The target was an anaphase-promoting complex subunit from asterids, possibly a single domain of it: MSAYRTAARLFPGCHLPTLYIGMEYMRTHSFKLAEQFFMQAQVVCPSDPLVYNELGVVAYHMKEYKKAVWWFEKTLAHVPSSLSEMWEPTVVNLAHALRKLRRYNEAIIYYEKALALSTRSLSTYAGLAYTYHLQDNFTSAITYYHKALWLKPDDQFCTEMLTLALADECRLGIDPKVETIRSQLFG

The starting design was a 69-residue minibinder: GSGESLDEIIERQWKPYSDRKVEIYRKLVDLQAQFKALDPGAPDYEERKREILRRAQEQHEKFAKLRYQ

Folding the sequences together gives this model.
Amino acid sequence: MSAYRTAARLFPGCHLPTLYIGMEYMRTHSFKLAEQFFMQAQVVCPSDPLVYNELGVVAYHMKEYKKAVWWFEKTLAHVPSSLSEMWEPTVVNLAHALRKLRRYNEAIIYYEKALALSTRSLSTYAGLAYTYHLQDNFTSAITYYHKALWLKPDDQFCTEMLTLALADECRLGIDPKVETIRSQLFG
Amino acid sequence: GSGESLDEIIERQWKPYSDRKVEIYRKLVDLQAQFKALDPGAPDYEERKREILRRAQEQHEKFAKLRYQ
């Protein structure tokens, strides 16, 4: 009896092969197919936060950021603690999706929560810096672009954005070259 | 901007993390098949069962420690 309960805990239902197939489609950028298999896995094992997380990621790839936020929030609601280090990648992904929705203050909160769990994510520092930059908080943007460049010194995006943020801090918007670059990067 | 966008940084970080998750899930699927194939009448059934469950627990612990690099 205890072996069957242990097996059910470690091997919950039959959704693992379906989840695996969805992951393979995601690797090949077949995001619509990946979503279909993840939805099928959800039907087989409702309330599995791993399936919710993958649905969030595929929604992000399809640029459906409101849906991505919904799935990432559902993931974190179904784990014992939203601050668990295991779920740091989900916290980062939620921040990315919130930034895409221009919900900058919320994105910053989640980027900072992710940094409390791990300091080794380039995308976290770059995302946080870019979000502060979009809010015209140039001092904070510069700080986090530098931290991103500490992790990857040859990162071209953070190098260019650091240059722009330094110029923005010293002078506001008069240099035609800076204004042109800014327009191309921020759109 | 001329090289790599922020989204490209995010996707580059996602790929190795996603690859490691796929490997964990593949091993769990294989272990589940091995568990279902066990013969309860075999003399080493309990030992083999404990080993399969131990390896499955190891994969869950690997997943719990996954981080972006």

The site was a long, mostly helical surface. The binder's first helix ran from the target's Tyr130 and Phe157, past His61 and Met23, to Leu16 and Phe11. Its second helix lay against the target's Leu10 and Met86, and its tail reached Glu85 and Asn93. All structures and outcomes described here were computed, and none was checked by experiment.

## Mutant 1: Val22Pro

With Val22Pro, the binder was predicted to grip the target far more loosely than the current lead, at this point the starting design. Val22, in the first helix, had rested against the target's Tyr20 and Met23, whereas the mutant could not be placed reliably. Proline lacks the backbone NH needed within a helix and probably distorted this one. The edit was dropped.

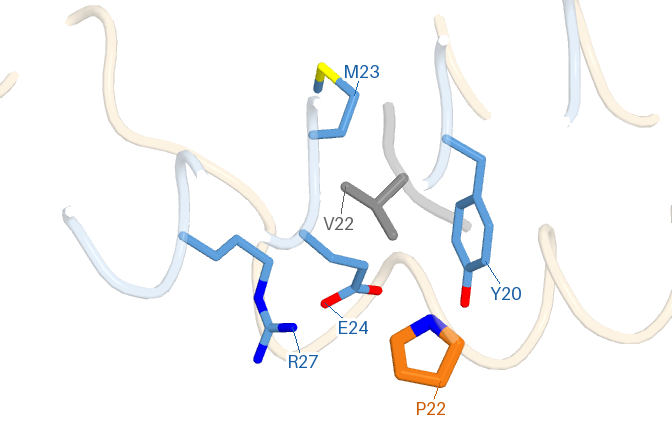
Val22Pro is overlaid on the earlier pose near target Tyr20, Met23, Glu24 and Arg27, with the old side chain gray, the new one orange and target residues blue. Only one of the repeated predictions is pictured each time, with dashes for its possible hydrogen bonds; the description keeps to bonds found in a majority of the models.

## Mutant 2: Gln13Glu and Phe63Leu

Carrying Gln13Glu and Phe63Leu, the binder was greatly improved in predicted binding. In the first helix, Glu13 kept the glutamine's hydrogen bonds to target Ser121 and Ser123, added one to the Leu122 backbone, and nestled against Leu122 and Ser123. A carboxylate is a good acceptor for such hydroxyls and backbone amides. In the second helix, Phe63 had touched target Leu50 and Met86, but Leu63 made no lasting contact.

Elsewhere, binder Trp14 exchanged target Tyr60 and Asn93 for Met26, and binder Val22 reached target Glu24 and Arg27. The binder may have settled differently, though neither edit could be credited alone. Both were carried forward.

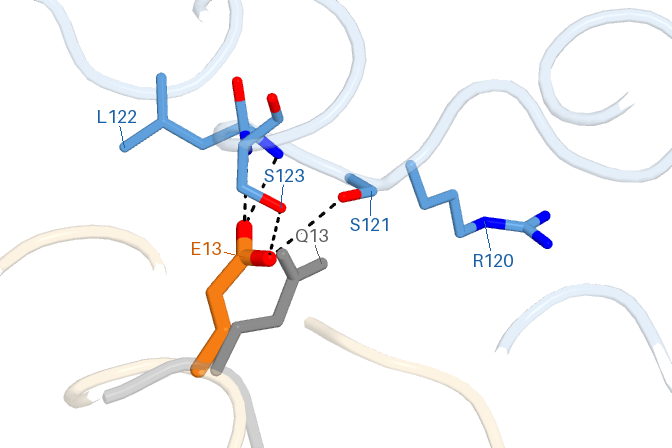
Gln13Glu is shown beside target Arg120, Ser121, Leu122 and Ser123.

## Mutant 3: Val29Tyr

For Val29Tyr, the computed verdict was no real difference. The ring, on the first helix, retained the valine's contacts with target Pro17 and Tyr20 but gave up Leu16. This patch apparently accepted a larger side chain without rewarding it, and Val29 stayed.

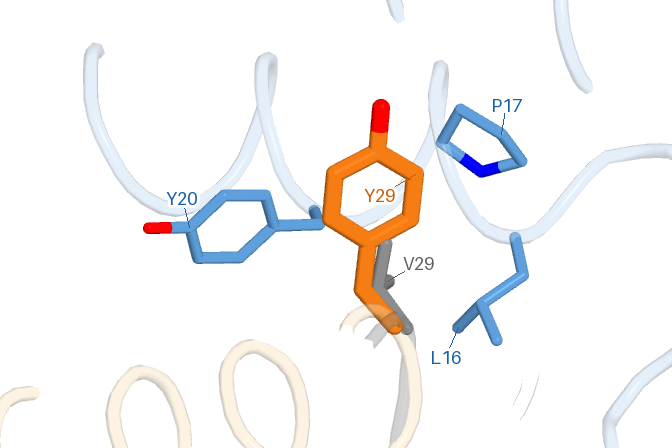
Val29Tyr is shown with target Leu16, Pro17 and Tyr20.

## Mutant 4: Glu13Val

Once Glu13Val was made, the binder was expected to hold on about as tightly as the current lead. Valine touched only target Ser123 and lost the glutamate's hydrogen bonds, while the backbone of binder Tyr68 gained one to target Glu88. The bonds at position 13 thus seemed dispensable, a caution against crediting them with the earlier gain. Glu13 was retained.

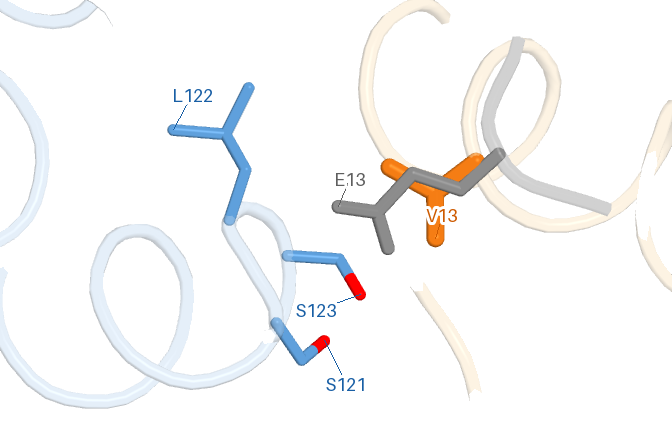
Glu13Val is shown next to target Ser121, Leu122 and Ser123.

## Mutant 5: Ser18Tyr

Ser18Tyr left the binder improved in modelled binding. Midway along the first helix, the serine had only grazed target Arg27. Tyrosine lay against Met23, Met26, Arg27 and Glu54 and hydrogen-bonded to Glu54, while binder Ala64 gained contact with target Met86. The ring probably filled unused space among flexible, largely nonpolar side chains. This mutant became the current lead.

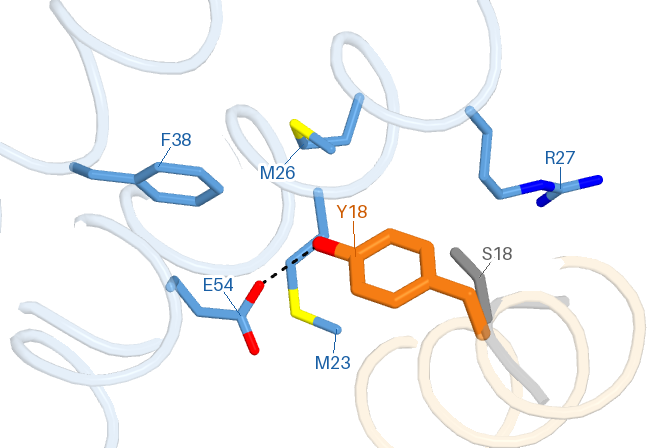
Ser18Tyr is shown among target Met23, Met26, Arg27, Phe38 and Glu54.

## Mutant 6: Ile9Ala and Arg67Met

The prediction for Ile9Ala with Arg67Met was little change. Alanine, in the first helix, lost the isoleucine's packing against target Leu122, Ser123 and Phe157. In the tail, methionine still touched target Glu85 but surrendered the arginine's salt bridge and backbone hydrogen bond there, along with its contact with Glu88. Binder Tyr68 picked up Glu88, perhaps in partial compensation. Neither edit was kept.

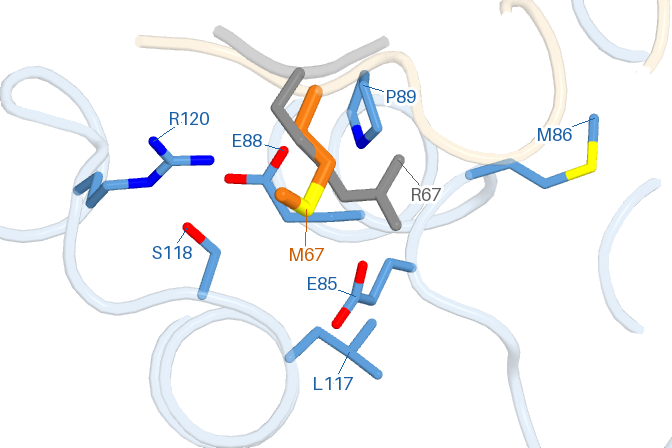
Arg67Met is shown near target Glu85, Met86, Glu88 and Pro89.

## Mutant 7: Leu6Phe and Tyr68Arg

With Leu6Phe and Tyr68Arg in place, the predicted grip was much looser than that of the current lead. Leu6, early in the first helix, had sat among target Arg99, Ala126, Gly127, Tyr130 and Phe157. Phenylalanine kept these neighbors and added His96. At the binder's end, Arg68 formed a salt bridge with target Glu85, abandoning the tyrosine's packing on Pro89 and Val92 and its hydrogen bond to Asn93. Binder Arg67 also lost its bond to the Glu85 backbone.

The ring may have crowded its pocket, or the adjacent arginines may have competed for one acid. The two effects could not be separated, and both edits were discarded.

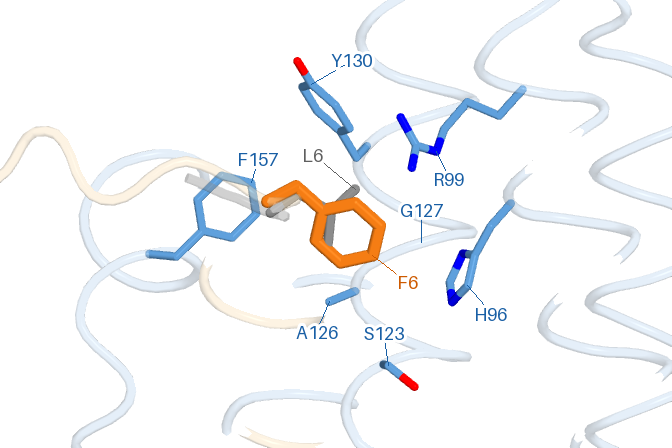
Leu6Phe is shown among target His96, Arg99, Ala126, Gly127, Tyr130 and Phe157.

## Mutant 8: Ser2His

Bearing Ser2His, the binder was essentially unchanged in predicted binding. The serine, in the opening loop, had hydrogen-bonded to target Glu160, whereas histidine merely brushed Gln156. A bond so near a chain end was probably worth little. Ser2 remained.

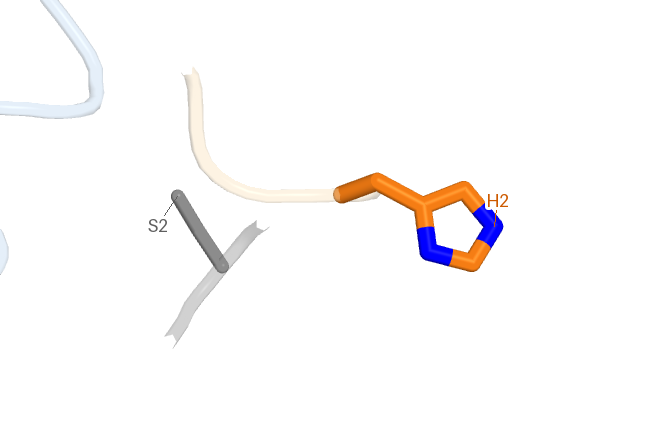
Ser2His is shown with the old binder overlaid on the new pose and no target residue near enough to draw.

## Mutant 9: Tyr18Leu and Gln57Leu

Tyr18Leu with Gln57Leu was computed to be about even with the current lead. Leu18 preserved contact with target Met26 and Arg27 but lost Met23 and Glu54, hydrogen bond included. Leu57, in the second helix, touched target Leu10 as glutamine had. Nonpolar bulk at position 18 may therefore have mattered more than the hydroxyl, although the second edit or a new salt bridge from binder Arg67 to target Glu88 could have masked a loss. The pair was not adopted.

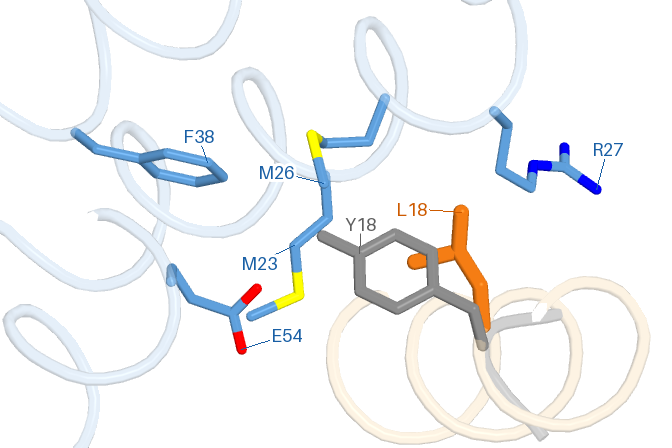
Tyr18Leu is shown with target Met23, Met26, Arg27, Phe38 and Glu54.

## Mutant 10: Asp7Trp and Ile9Trp

Once Asp7Trp and Ile9Trp were introduced, the binder was expected to hold the target far more weakly. Asp7 had formed a salt bridge with target Lys100, and Ile9 had lain against Leu122, Ser123 and Phe157. No trustworthy pose emerged for the mutant. Since alanine had been tolerated at position 9, excess bulk or the lost charge seemed likelier causes than the missing isoleucine. Both edits were rejected.

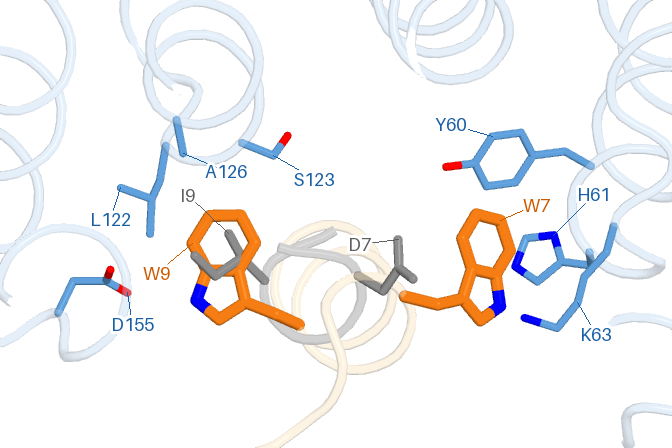
Asp7Trp and Ile9Trp are overlaid on the earlier pose near target Tyr60, His61, Leu122, Ser123 and Ala126.

## Mutant 11: Val22Ala

With Val22Ala, modelled binding matched that of the current lead. Alanine kept target Met23 but no longer reached Tyr20, Glu24 or Arg27. This tolerance supported the inference that proline had harmed the backbone, since much of the valine's packing could be spared. Val22 stayed.

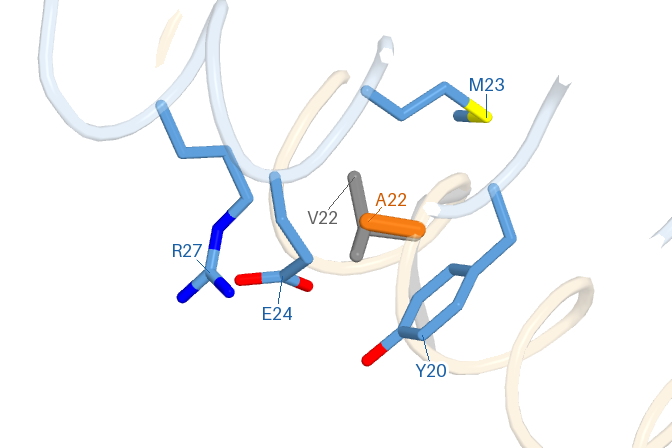
Val22Ala is shown near target Tyr20, Met23, Glu24 and Arg27.

## Mutant 12: Glu4His

For Glu4His, the forecast was no appreciable difference. Glu4, in the opening loop, had sat near the like-charged target Asp155, and histidine found no stable partner. Any repulsion was presumably weak in so exposed a spot. The edit was set aside.

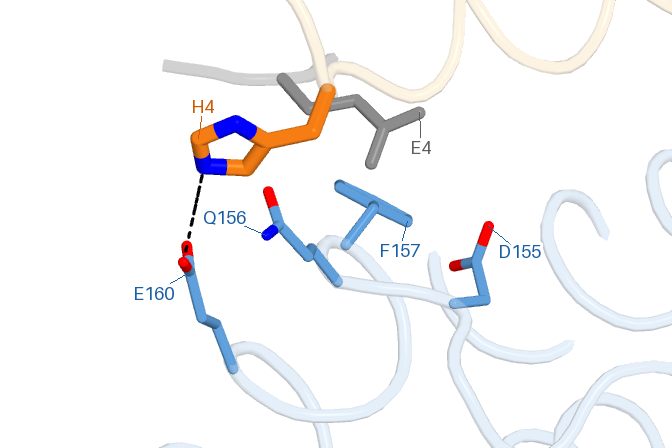
Glu4His is shown near target Asp155, Gln156, Phe157 and Glu160.

## Mutant 13: Gln57Asn

After Gln57Asn, the predicted grip was about as firm as before. The shorter amide still touched target Leu10, as glutamine and leucine had, suggesting an undemanding position. Elsewhere, binder Asp19 replaced Tyr18 in packing against target Arg27. Gln57 was retained.

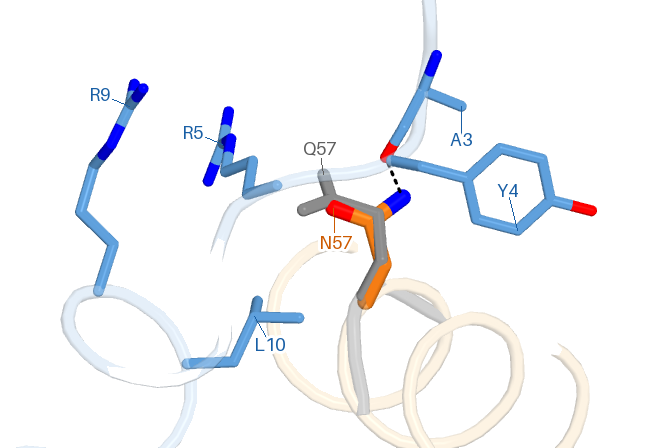
Gln57Asn is shown near target Ala3, Tyr4, Arg5, Arg9 and Leu10.

## Mutant 14: Leu31Val and Tyr68Val

Carrying Leu31Val and Tyr68Val, the binder was much the same in computed binding. Val31, in the first helix, still met target Phe11. Val68 held Pro89 but lost Val92 and the hydrogen bond to Asn93. The tyrosine thus appeared replaceable, so its removal alone was unlikely to explain mutant 7. Neither edit was taken up.

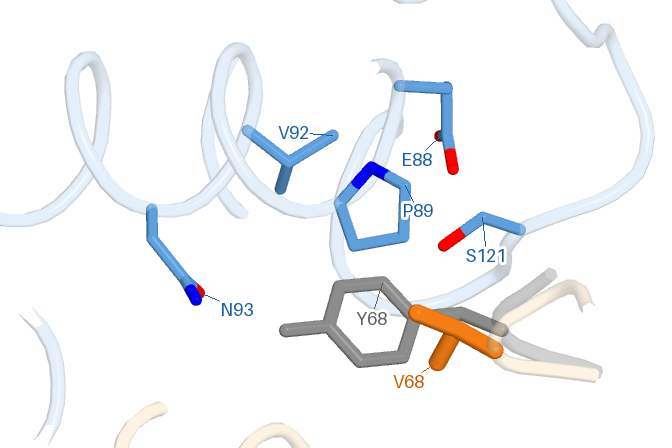
Tyr68Val is shown with target Glu88, Pro89, Val92 and Asn93.

## Mutant 15: Leu6Ile and Gln32Met

Leu6Ile with Gln32Met was predicted to make no difference overall. Isoleucine kept the leucine's target neighbors except Gly127. Far along the same helix, Met32 stayed on target Phe11 and traded a hydrogen bond to the Gly13 backbone for packing against Leu16 and Pro17. Both replacements plausibly suited their nonpolar surroundings, but neither was carried forward.

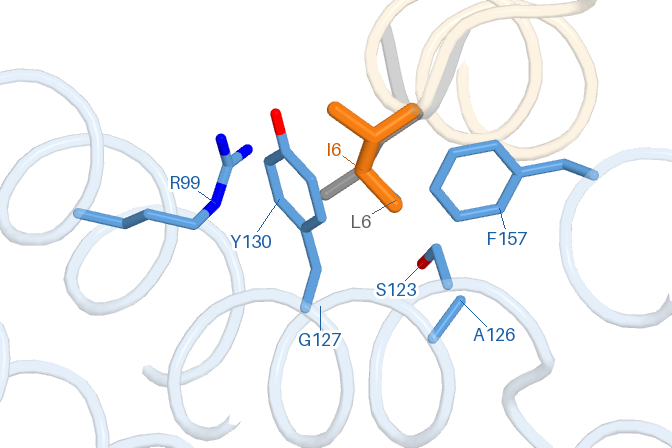
Leu6Ile is shown among target Arg99, Ala126, Gly127, Tyr130 and Phe157.

## The final design

The best design was mutant 5, which combined Gln13Glu, Phe63Leu and Ser18Tyr and was predicted to bind far better than the starting design.

Its sequence was: GSGESLDEIIEREWKPYYDRKVEIYRKLVDLQAQFKALDPGAPDYEERKREILRRAQEQHEKLAKLRYQ

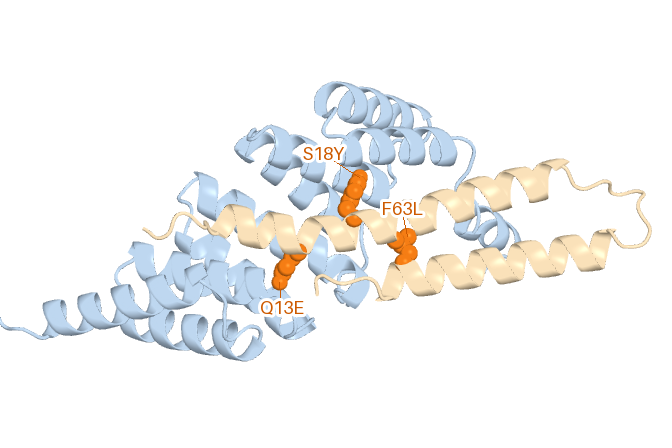
The final complex is shown with the target pale blue, the binder pale orange and the side chains changed from the start as orange spheres.

## What the target wanted

The predictions favored an unbroken first helix with a sizeable side chain, tyrosine or perhaps leucine, at binder position 18 against target Met26 and Arg27. They also favored Glu13 together with Leu63, although valine served at 13. Leucine or isoleucine suited position 6, beside target Tyr130 and Phe157. Binder Trp14, Lys21 and Tyr25 covered the middle of the site, and Phe35, Leu53, Ala56 and His60 covered target Leu10 and Phe11, but none of these was varied.

The modelled interface tolerated the changes tried at binder positions 2, 4, 29, 31, 32, 57 and 67, and smaller side chains at 9, 22 and 68. The predictions argued against proline at 22, tryptophans at both 7 and 9, and Phe6 combined with Arg68.